Editing a helical minibinder against a BIRC5-like protein

The surface this binder covers is made of two helical stretches that lie far apart in the target's sequence. One, near the N-terminus, offers serines and leucines, with an arginine in the loop just before it. The other, toward the C-terminus, mixes hydrophobic side chains with polar and charged ones. The target is baculoviral IAP repeat-containing protein 5-like, from Euteleostomi, and the binder is a 64-residue miniprotein that lays two helices against it.

Target sequence: MSEVPSRSSDKLLDYGRMYRLERRLETFKDWPFLEDCKCTPERMALAGFVHCPSESEPDVACCFFCLKELEGWEPDDDPWYEHAKRSPHCGFLNMKKDFDTLLATEFFKLEQQRLCIYIRKIGGQKIAQFREEVEQTRRNLQTLFSIAQYKDHSQPSPP

Starting binder: MSEKSKILADLMDIAIDILIFLDSRLQIAKKNGDKEAQSIIKSQMNIIFKVYMDLEKMYKKENQ

Computed backbone of the complex, before any changes:
């Protein structure tokens, strides 16, 4: 599988599967807390998290709905409590019905909320990325301008 | 990935970009207290959400 830049829709599609507990649980294969803890894969998944490890941080978990990322987990942490404390308005945490009992209109409203959260996050990321690109361009132009001035000063004057 | 799947993914990304734009306009309307603009933009976003969900359904069917 080649390393291709992800489309904006890829994460949205992938997380659309995560309303189901089984799909969230599958993401915790390499989760570091298995036994003698409150933050087991099952309890993490029950709280709405998916595992989002990186090379440097193997314990990053993200809510599929509100996109809150949490790391630095300890064995006594209760995943539901930690999620609710940091994201009390999360639509997943506030679902009044089991996913399997939702009406189509109720599911559509949840999906609109999830998409809005995702759109807001991606919009912020696109703005941040654009600002970095502008700053890099400014630095590149400054370097080129400085090189041009250095060459002028170092050129010998005609006799 | 099939040519149809690539086209559907491109259209989904375009719909997401439209939603990002509309959301930024909605935040400006909220900041300005412009209730009429807020209502119009929310209606526009609702239309695009429905388009996105239809595209998503077609994409999933093509890639099953």
């Amino acid at each position: 599988m080649s390393e291709v830049p992800s489309r904006s829709s890829d994460k949205l599609l992938d997380y659309g599967r995560m309303y189901r507990l089984e799909r969230r649980l599958e993401t915790f294969k390499d989760w570091p807390f298995l036994e003698d803890c409150k933050c087991t894969p099952e309890r993490m998944a029950l709280a709405g998290f998916v595992h989002c490890p990186s090379e440097s941080e193997p314990d990053v978990a993200c809510c599929f709905f509100c996109l809150k990322e949490l790391e630095g987990w300890e064995p006594d942490d209760d995943p539901w409590y930690e999620h609710a404390k940091r994201s009390p308005h999360c639509g997943f945490l506030n679902m009044k019905k089991d996913f399997d009992t939702l009406l189509a209109t109720e599911f559509f409203k949840l999906e609109q909320q999830r998409l809005c959260i995702y759109i807001r996050k991606i919009g912020g990321q696109k703005i941040a990325q654009f600002r970095e690109e502008v700053e890099q361009t400014r630095r590149n132009l400054q370097t080129l301008f400085s090189i041009a001035q250095y060459k002028d000063h170092s050129q010998p004057s005609p006799p | 990935m099939s040519e149809k799947s690539k086209i559907l993914a491109d259209l989904m990304d375009i719909a997401i970009d439209i939603l990002i734009f509309l959301d930024s306009r909605l935040q400006i309307a909220k900041k300005n207290g412009d209730k009429e603009a807020q209502s119009i933009i929310k209606s526009q976003m609702n239309i695009i959400f429905k388009v996105y969900m239809d595209l998503e359904k077609m994409y999933k069917k093509e890639n099953q």

All structures here are computed rather than measured, so read every effect on binding as a prediction. Each step edits the parent, meaning the best design so far, and is judged against it. Edits always refer to binder residues.

Step 1 is D13L/Q27N/F49I. On the binder's first helix, D13 forms a salt bridge with target R7 and hydrogen bonds to the side chain and backbone of target S9, while Q27 grazes target R120. On the second helix, F49 rests against target Q112 and L115. What follows for predicted binding is severe impairment, and the starting design remains the parent. The variant has no reliable placement on the target, so its contacts cannot be read. Leucine can make none of the aspartate's polar side-chain bonds, which is a plausible cause, but the three edits are not tested separately.

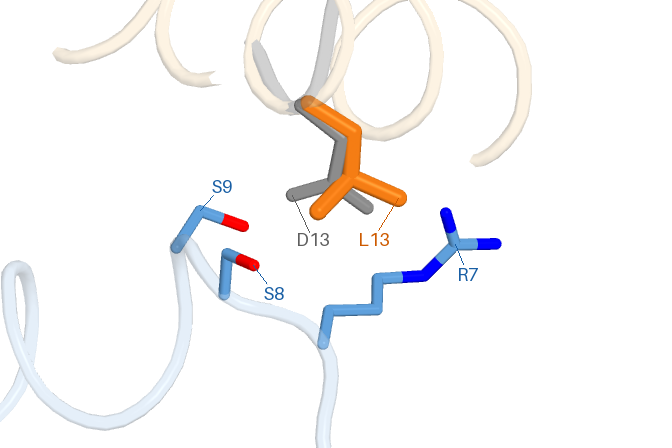
D13L laid onto the parent's pose near target R7, S8 and S9, with the old side chain in gray, the new one in orange and target residues in blue. These views use one predicted model apiece and draw its polar contacts as dashes; the text follows the consensus of the predictions, so the two can differ.

Step 2 is E56G. E56, on the second helix, touches target L13 and sits close to the like charge of target E111. In comparison to the parent, the variant shows a large loss of predicted affinity and is dropped. The model cannot settle on a bound arrangement. Glycine removes a possible repulsion, but it also removes the contact with L13 and tends to loosen helices, and those costs may dominate.

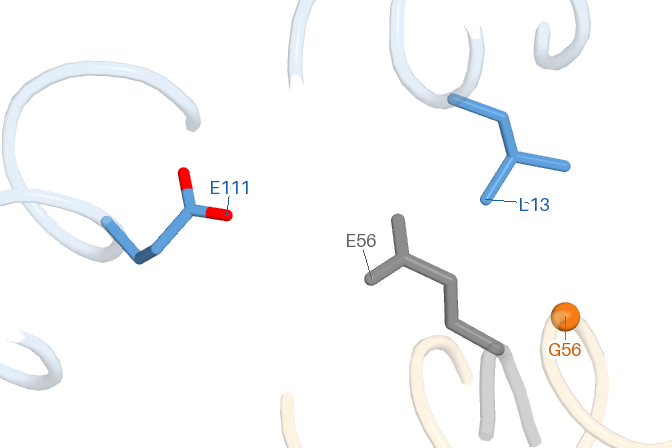
E56G with target L13 and E111.

Step 3 is F49V, which replaces the ring lying against target Q112 and L115 with a small, branched side chain. Per the model, this probably impairs recognition of the target severely, and the edit is discarded. No dependable complex emerges. Since this is a lone edit, it suggests that the starting design, with its particular set of other contacts, leans heavily on the ring.

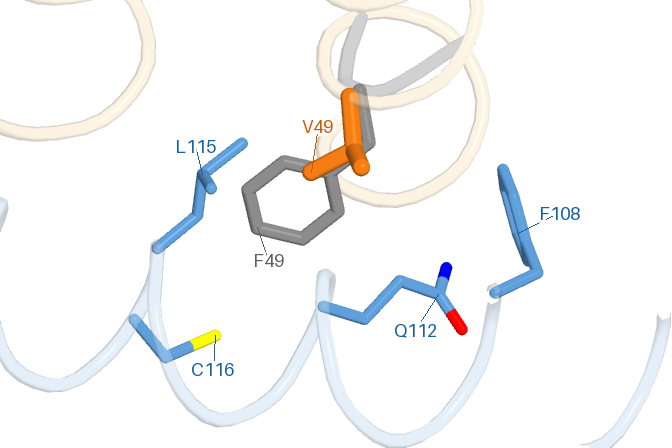
F49V superimposed on the parent's pose, with target F108, Q112, L115 and C116.

Step 4 changes the binder by I7L/K42Q/F49M. Binder I7 and K42 have no consistent contact with the target, whereas F49 meets target Q112 and L115. The computed result is a steep decline in binding, so the parent stays. Again the binding mode is uncertain. Flexible methionine may be a poor substitute for the ring in this parent, though the other two edits could contribute.

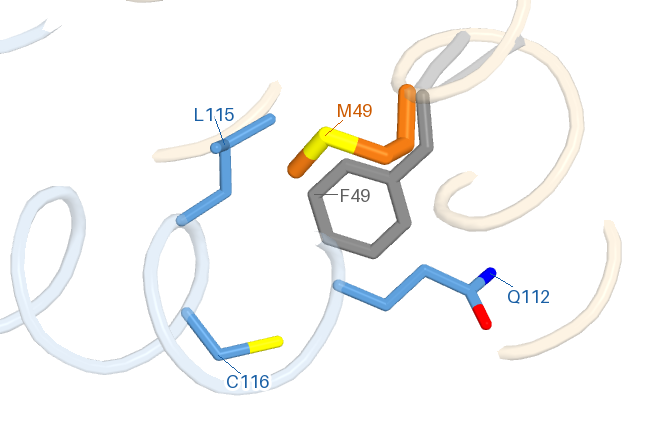
F49M overlaid on the parent's pose beside target Q112, L115 and C116.

Step 5 is Y52G. Y52, on the second helix, lies against target L12. Relative to the parent, the variant is predicted to lose much of its affinity, and it is set aside. The model finds no convincing position for it. Glycine probably leaves the leucine uncovered while making the binder's helix less stable.

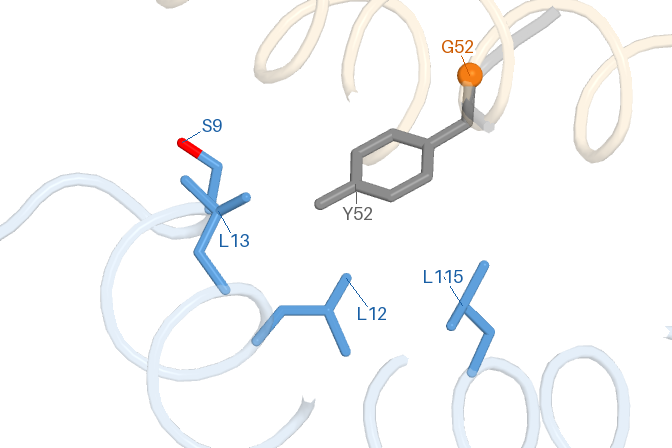
Y52G placed on the parent's pose, with target S9, L12, L13 and L115.

Step 6 is M12S/D17G/E56T. Binder M12 contacts target S9 and L13, D17 forms a salt bridge with target K126, and E56 also touches target L13. The model suggests that these edits badly damage recognition, and none is kept. There is no trustworthy complex to inspect. Two side chains around L13 shrink together, and all three replacements favor helices less than the originals, so either packing or folding could be responsible.

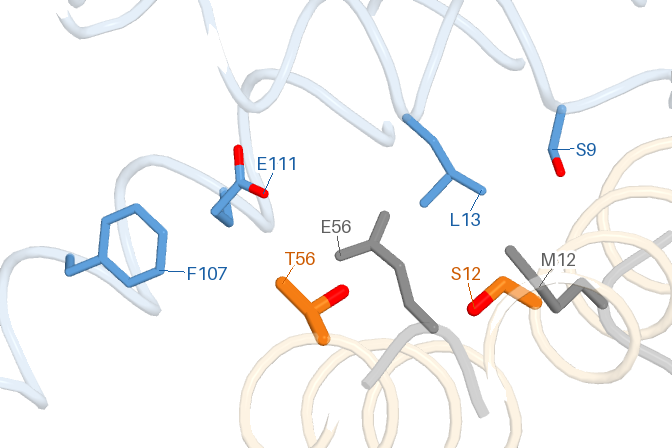
M12S and E56T with target S9, L13, F107 and E111.

Step 7 alters the first helix by D17S/L19R. D17 pairs with target K126, and L19 sits against target I119. The consequence for modeled binding is a major impairment, leaving the parent unchanged. The variant's placement is unresolved. Arginine brings a charge to a hydrophobic contact, which is usually costly, although its effect cannot be separated from that of removing the aspartate.

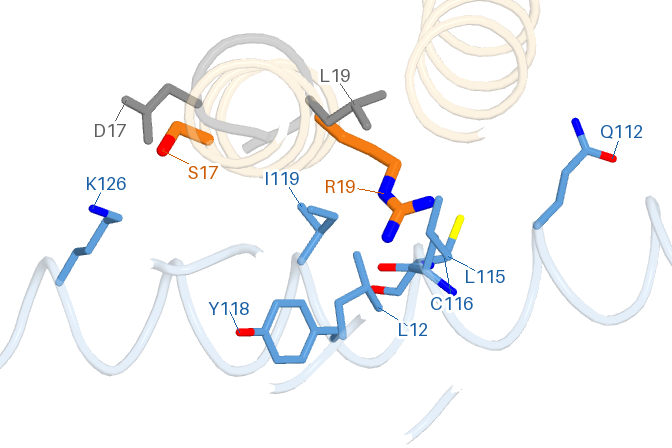
L19R and D17S laid onto the parent's pose, with target L12, Q112, L115, C116, Y118, I119 and K126.

Step 8 is I48W/M53F, both on the second helix. I48 makes no lasting contact with the target, and M53 touches target F108 and E111. Compared with the parent, this binder shows a gain in predicted affinity and becomes the new parent. F53 lies along target E111, Q112 and L115, while W48 remains out of contact. A rigid ring may cover this part of the target helix better than methionine does, but an indirect contribution from W48 cannot be excluded.

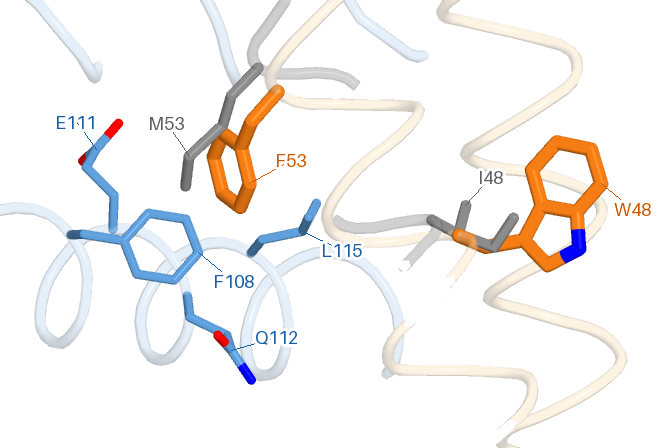
M53F and I48W with target F108, E111, Q112 and L115.

Step 9 is K6I/Q27E/F53Y. Binder K6 only brushes target R7, Q27 likewise brushes target R120, and F53 rests on target E111, Q112 and L115. According to the model, recognition probably suffers greatly, and the edits are rejected. No well-defined complex is found. Tyrosine's hydroxyl may be hard to accommodate where phenylalanine fits, but the two accompanying edits leave that unproven.

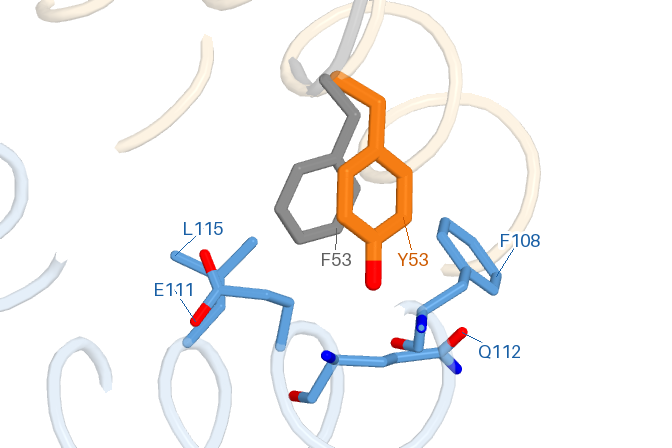
F53Y superimposed on the parent's pose, with target F108, E111, Q112 and L115.

Step 10 changes the binder by F21P. F21 sits in the first helix and has no regular contact with the target. What follows is an enhancement of predicted binding, and the variant takes over as parent. P21 does not engage the target either, but its neighbors shift. Binder I16 gains contact with target L12, D23 with target I119, and Q27 with target R120, while the salt bridge from D17 to target K126 is lost. Proline usually disrupts a helix, and here it may allow a small adjustment that improves the fit. The salt bridge appears dispensable in this setting.

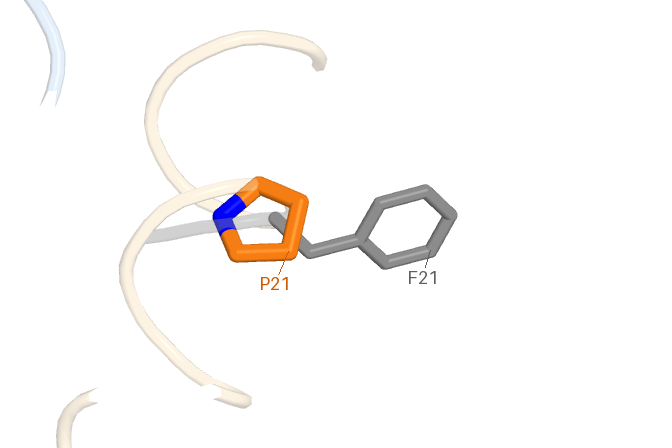
F21P, with no target residue near enough to be drawn.

Step 11 is K6R/F53W/K60V. Binder K6 and K60 lightly touch target R7 and L13, respectively, and F53 spans target E111, Q112 and L115. Against the parent, the variant shows a loss of computed affinity and is not carried forward. W53 keeps only the contact with E111, R6 still just grazes R7, and V60 has no steady partner. Elsewhere, binder I16 loses target L12, although D13 gains a salt bridge with target R7. Tryptophan may be too bulky to sit as phenylalanine does, but it is not tested alone.

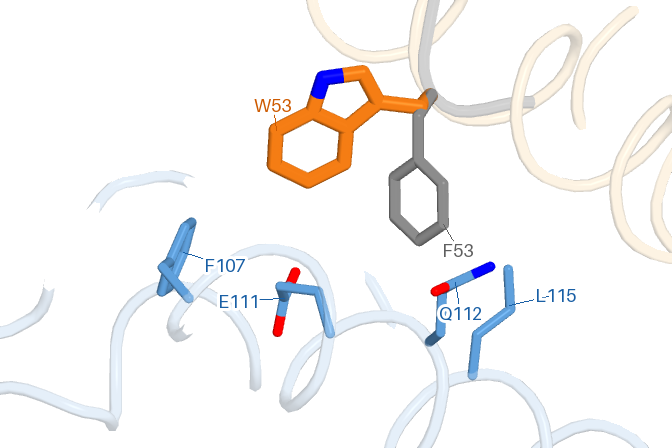
F53W with target F107, E111, Q112 and L115.

Step 12 is S24I. S24, on the first helix, scarcely reaches target I127. Per the model, the edit probably enhances recognition, and it joins the parent. I24 now nestles against target G123 and I127. A glycine in a helix leaves room for a side chain from the partner, and isoleucine likely uses that room while making a hydrophobic contact with I127.

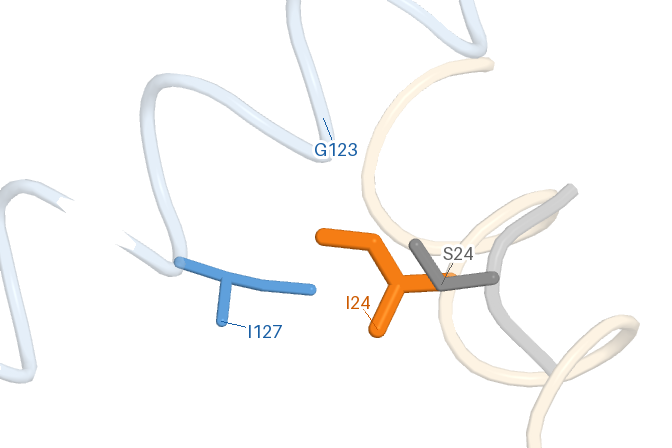
S24I with target G123 and I127.

Step 13 trims the binder by I20V. I20, one helical turn before I24, contacts target I119, I122 and K126. There is essentially no net effect on predicted binding, so the parent keeps isoleucine. V20 reaches the same residues, which suggests that a branched hydrophobic side chain can serve here even when it is one carbon smaller.

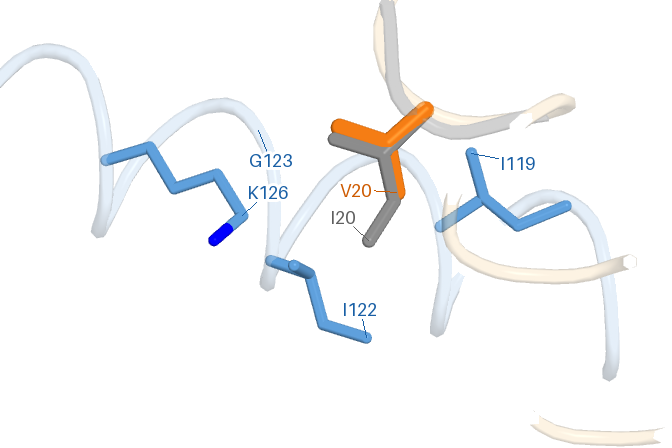
I20V with target I119, I122, G123 and K126.

Step 14 is A9L/F49I/Q64A. Binder A9 touches target R7, F49 in this parent contacts target Q112, L115 and C116, and the terminal Q64 has no stable contact. In comparison to the parent, the variant shows higher predicted affinity, and all three edits are carried forward. L9 lies against R7, I49 retains only L115, and A64 stays away from the target. Leucine may cover more of the arginine's aliphatic stem, but no edit can be credited individually. Every replacement of F49 in the starting design came with a large predicted loss, so the context seems to have changed. Perhaps F53, which also reaches Q112 and L115, has made the ring at 49 less necessary.

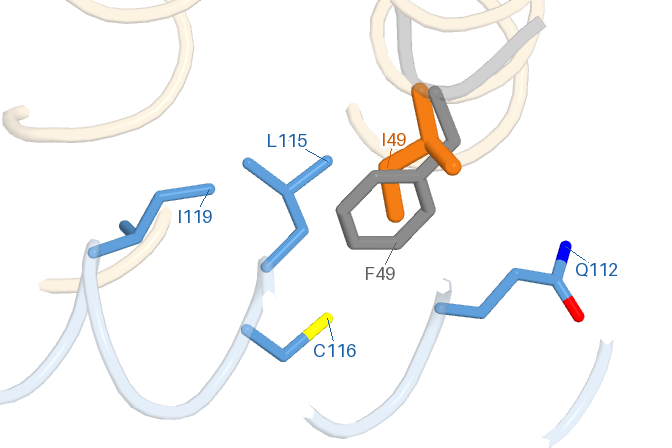
F49I with target Q112, L115, C116 and I119.

Step 15 is I16A/I20Q. Binder I16 lies against target S8 and L12, and I20 against target I122 and K126. In the model, the pair probably weakens recognition drastically, and the parent stands. The variant cannot be placed with any certainty. One edit shrinks a hydrophobic side chain and the other makes one polar, so together they likely break up the first helix's nonpolar face.

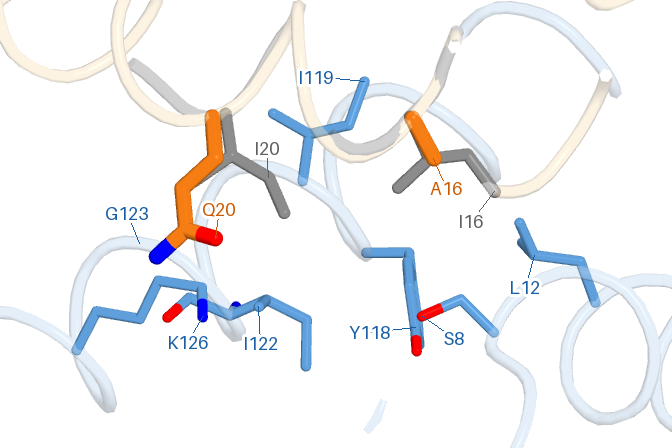
I20Q and I16A overlaid on the parent's pose, with target S8, L12, Y118, I119, I122, G123 and K126.

Step 16 changes the binder by D10Y. D10, on the first helix, forms a salt bridge with target R7. Modeled binding comes out about the same, and the parent is retained. Y10 makes no persistent contact, and binder L9 also loses its contact with R7. These interactions seem to add little, possibly because they lie at an exposed edge where water competes for the charges.

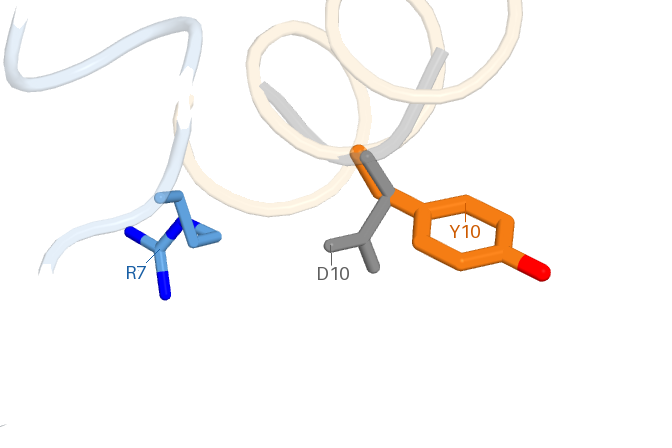
D10Y with target R7.

Step 17 is I49V, at a side chain that touches target L115. Relative to the parent, the variant shows no real change in predicted affinity, and isoleucine stays. V49 preserves the contact with L115. The same valine was highly damaging to the prediction in step 3, which supports the idea that the size needed here depends on the rest of the interface.

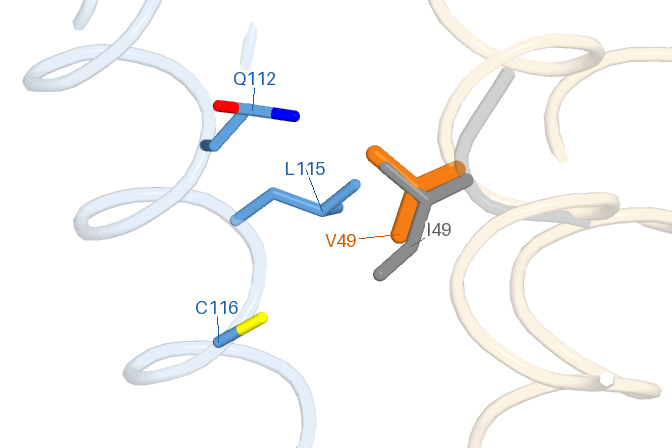
I49V with target Q112, L115 and C116.

Step 18 is D10F, again replacing the aspartate paired with target R7. Per the model, this probably leaves recognition intact, and the parent is unchanged. F10 makes only glancing contact with R7. As with tyrosine, the ring seems to offer no useful packing, and the missing salt bridge has little apparent cost.

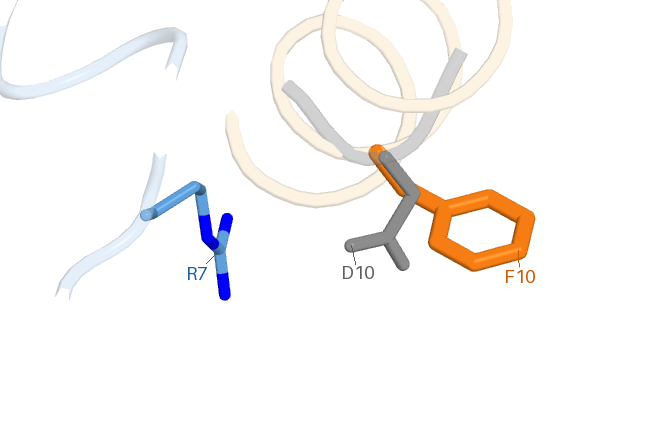
D10F with target R7.

Step 19 changes the binder by D13S. D13 lies against target R7, forms a salt bridge with it, and hydrogen bonds to the side chain and backbone of target S9. The predicted effect is impaired binding, so the aspartate stays. S13 hydrogen bonds to S9 and to the backbone of target S8, but no longer engages R7. Binder I16 gains contacts with target S9 and Y118, D17 gains a hydrogen bond to S8, and M12 loses S9. The new contacts apparently do not replace an aspartate that holds both R7 and S9.

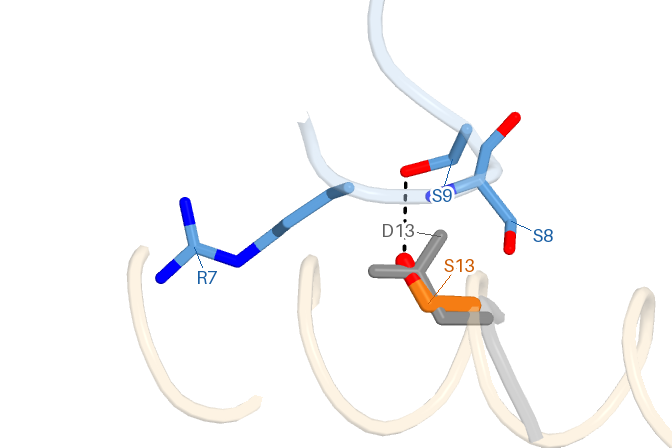
D13S with target R7, S8 and S9.

The best design overall is the one made in step 14, carrying A9L/F21P/S24I/I48W/F49I/M53F/Q64A. It is predicted to bind far better than the starting design, and its interface is modeled with confidence.

Final binder: MSEKSKILLDLMDIAIDILIPLDIRLQIAKKNGDKEAQSIIKSQMNIWIKVYFDLEKMYKKENA

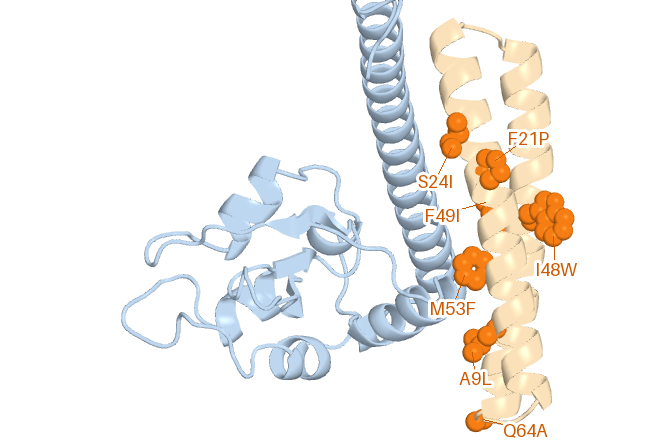
The whole final complex, with the target in pale blue, the binder in pale orange and the side chains that differ from the start as orange spheres.

For this target, the predictions favor a continuous hydrophobic face with a few well-placed polar groups. On the binder's first helix, that means M12 and I16 against the target's N-terminal helix, L19 against target I119, isoleucine or valine at 20 beside target I122, and isoleucine at 24 over target G123 and I127. The evidence for 20 and 24 includes single edits, whereas that for 12, 16 and 19 comes from combinations. Aspartate is favored at 13, where it engages target R7 and S9, while position 10 tolerates aromatic replacements. Binder D23 pairs with target R120 throughout the move from starting to final design, though no edit tests its value. Proline at 21 is favored too, apparently through an indirect effect that may be specific to this binder.

On the second helix, the predictions favor Y52 against target L12 and L115, phenylalanine at 53 along target F108 to L115, and a side chain at 56 that reaches target L13. Position 49 is best kept hydrophobic, and can be as small as valine in the improved design. The modeled outcomes argue against glycine at 52 or 56 and against shrinking 49 in the starting design. More tentatively, they also argue against tyrosine or tryptophan at 53, and against small, polar or charged replacements on the first helix's hydrophobic face.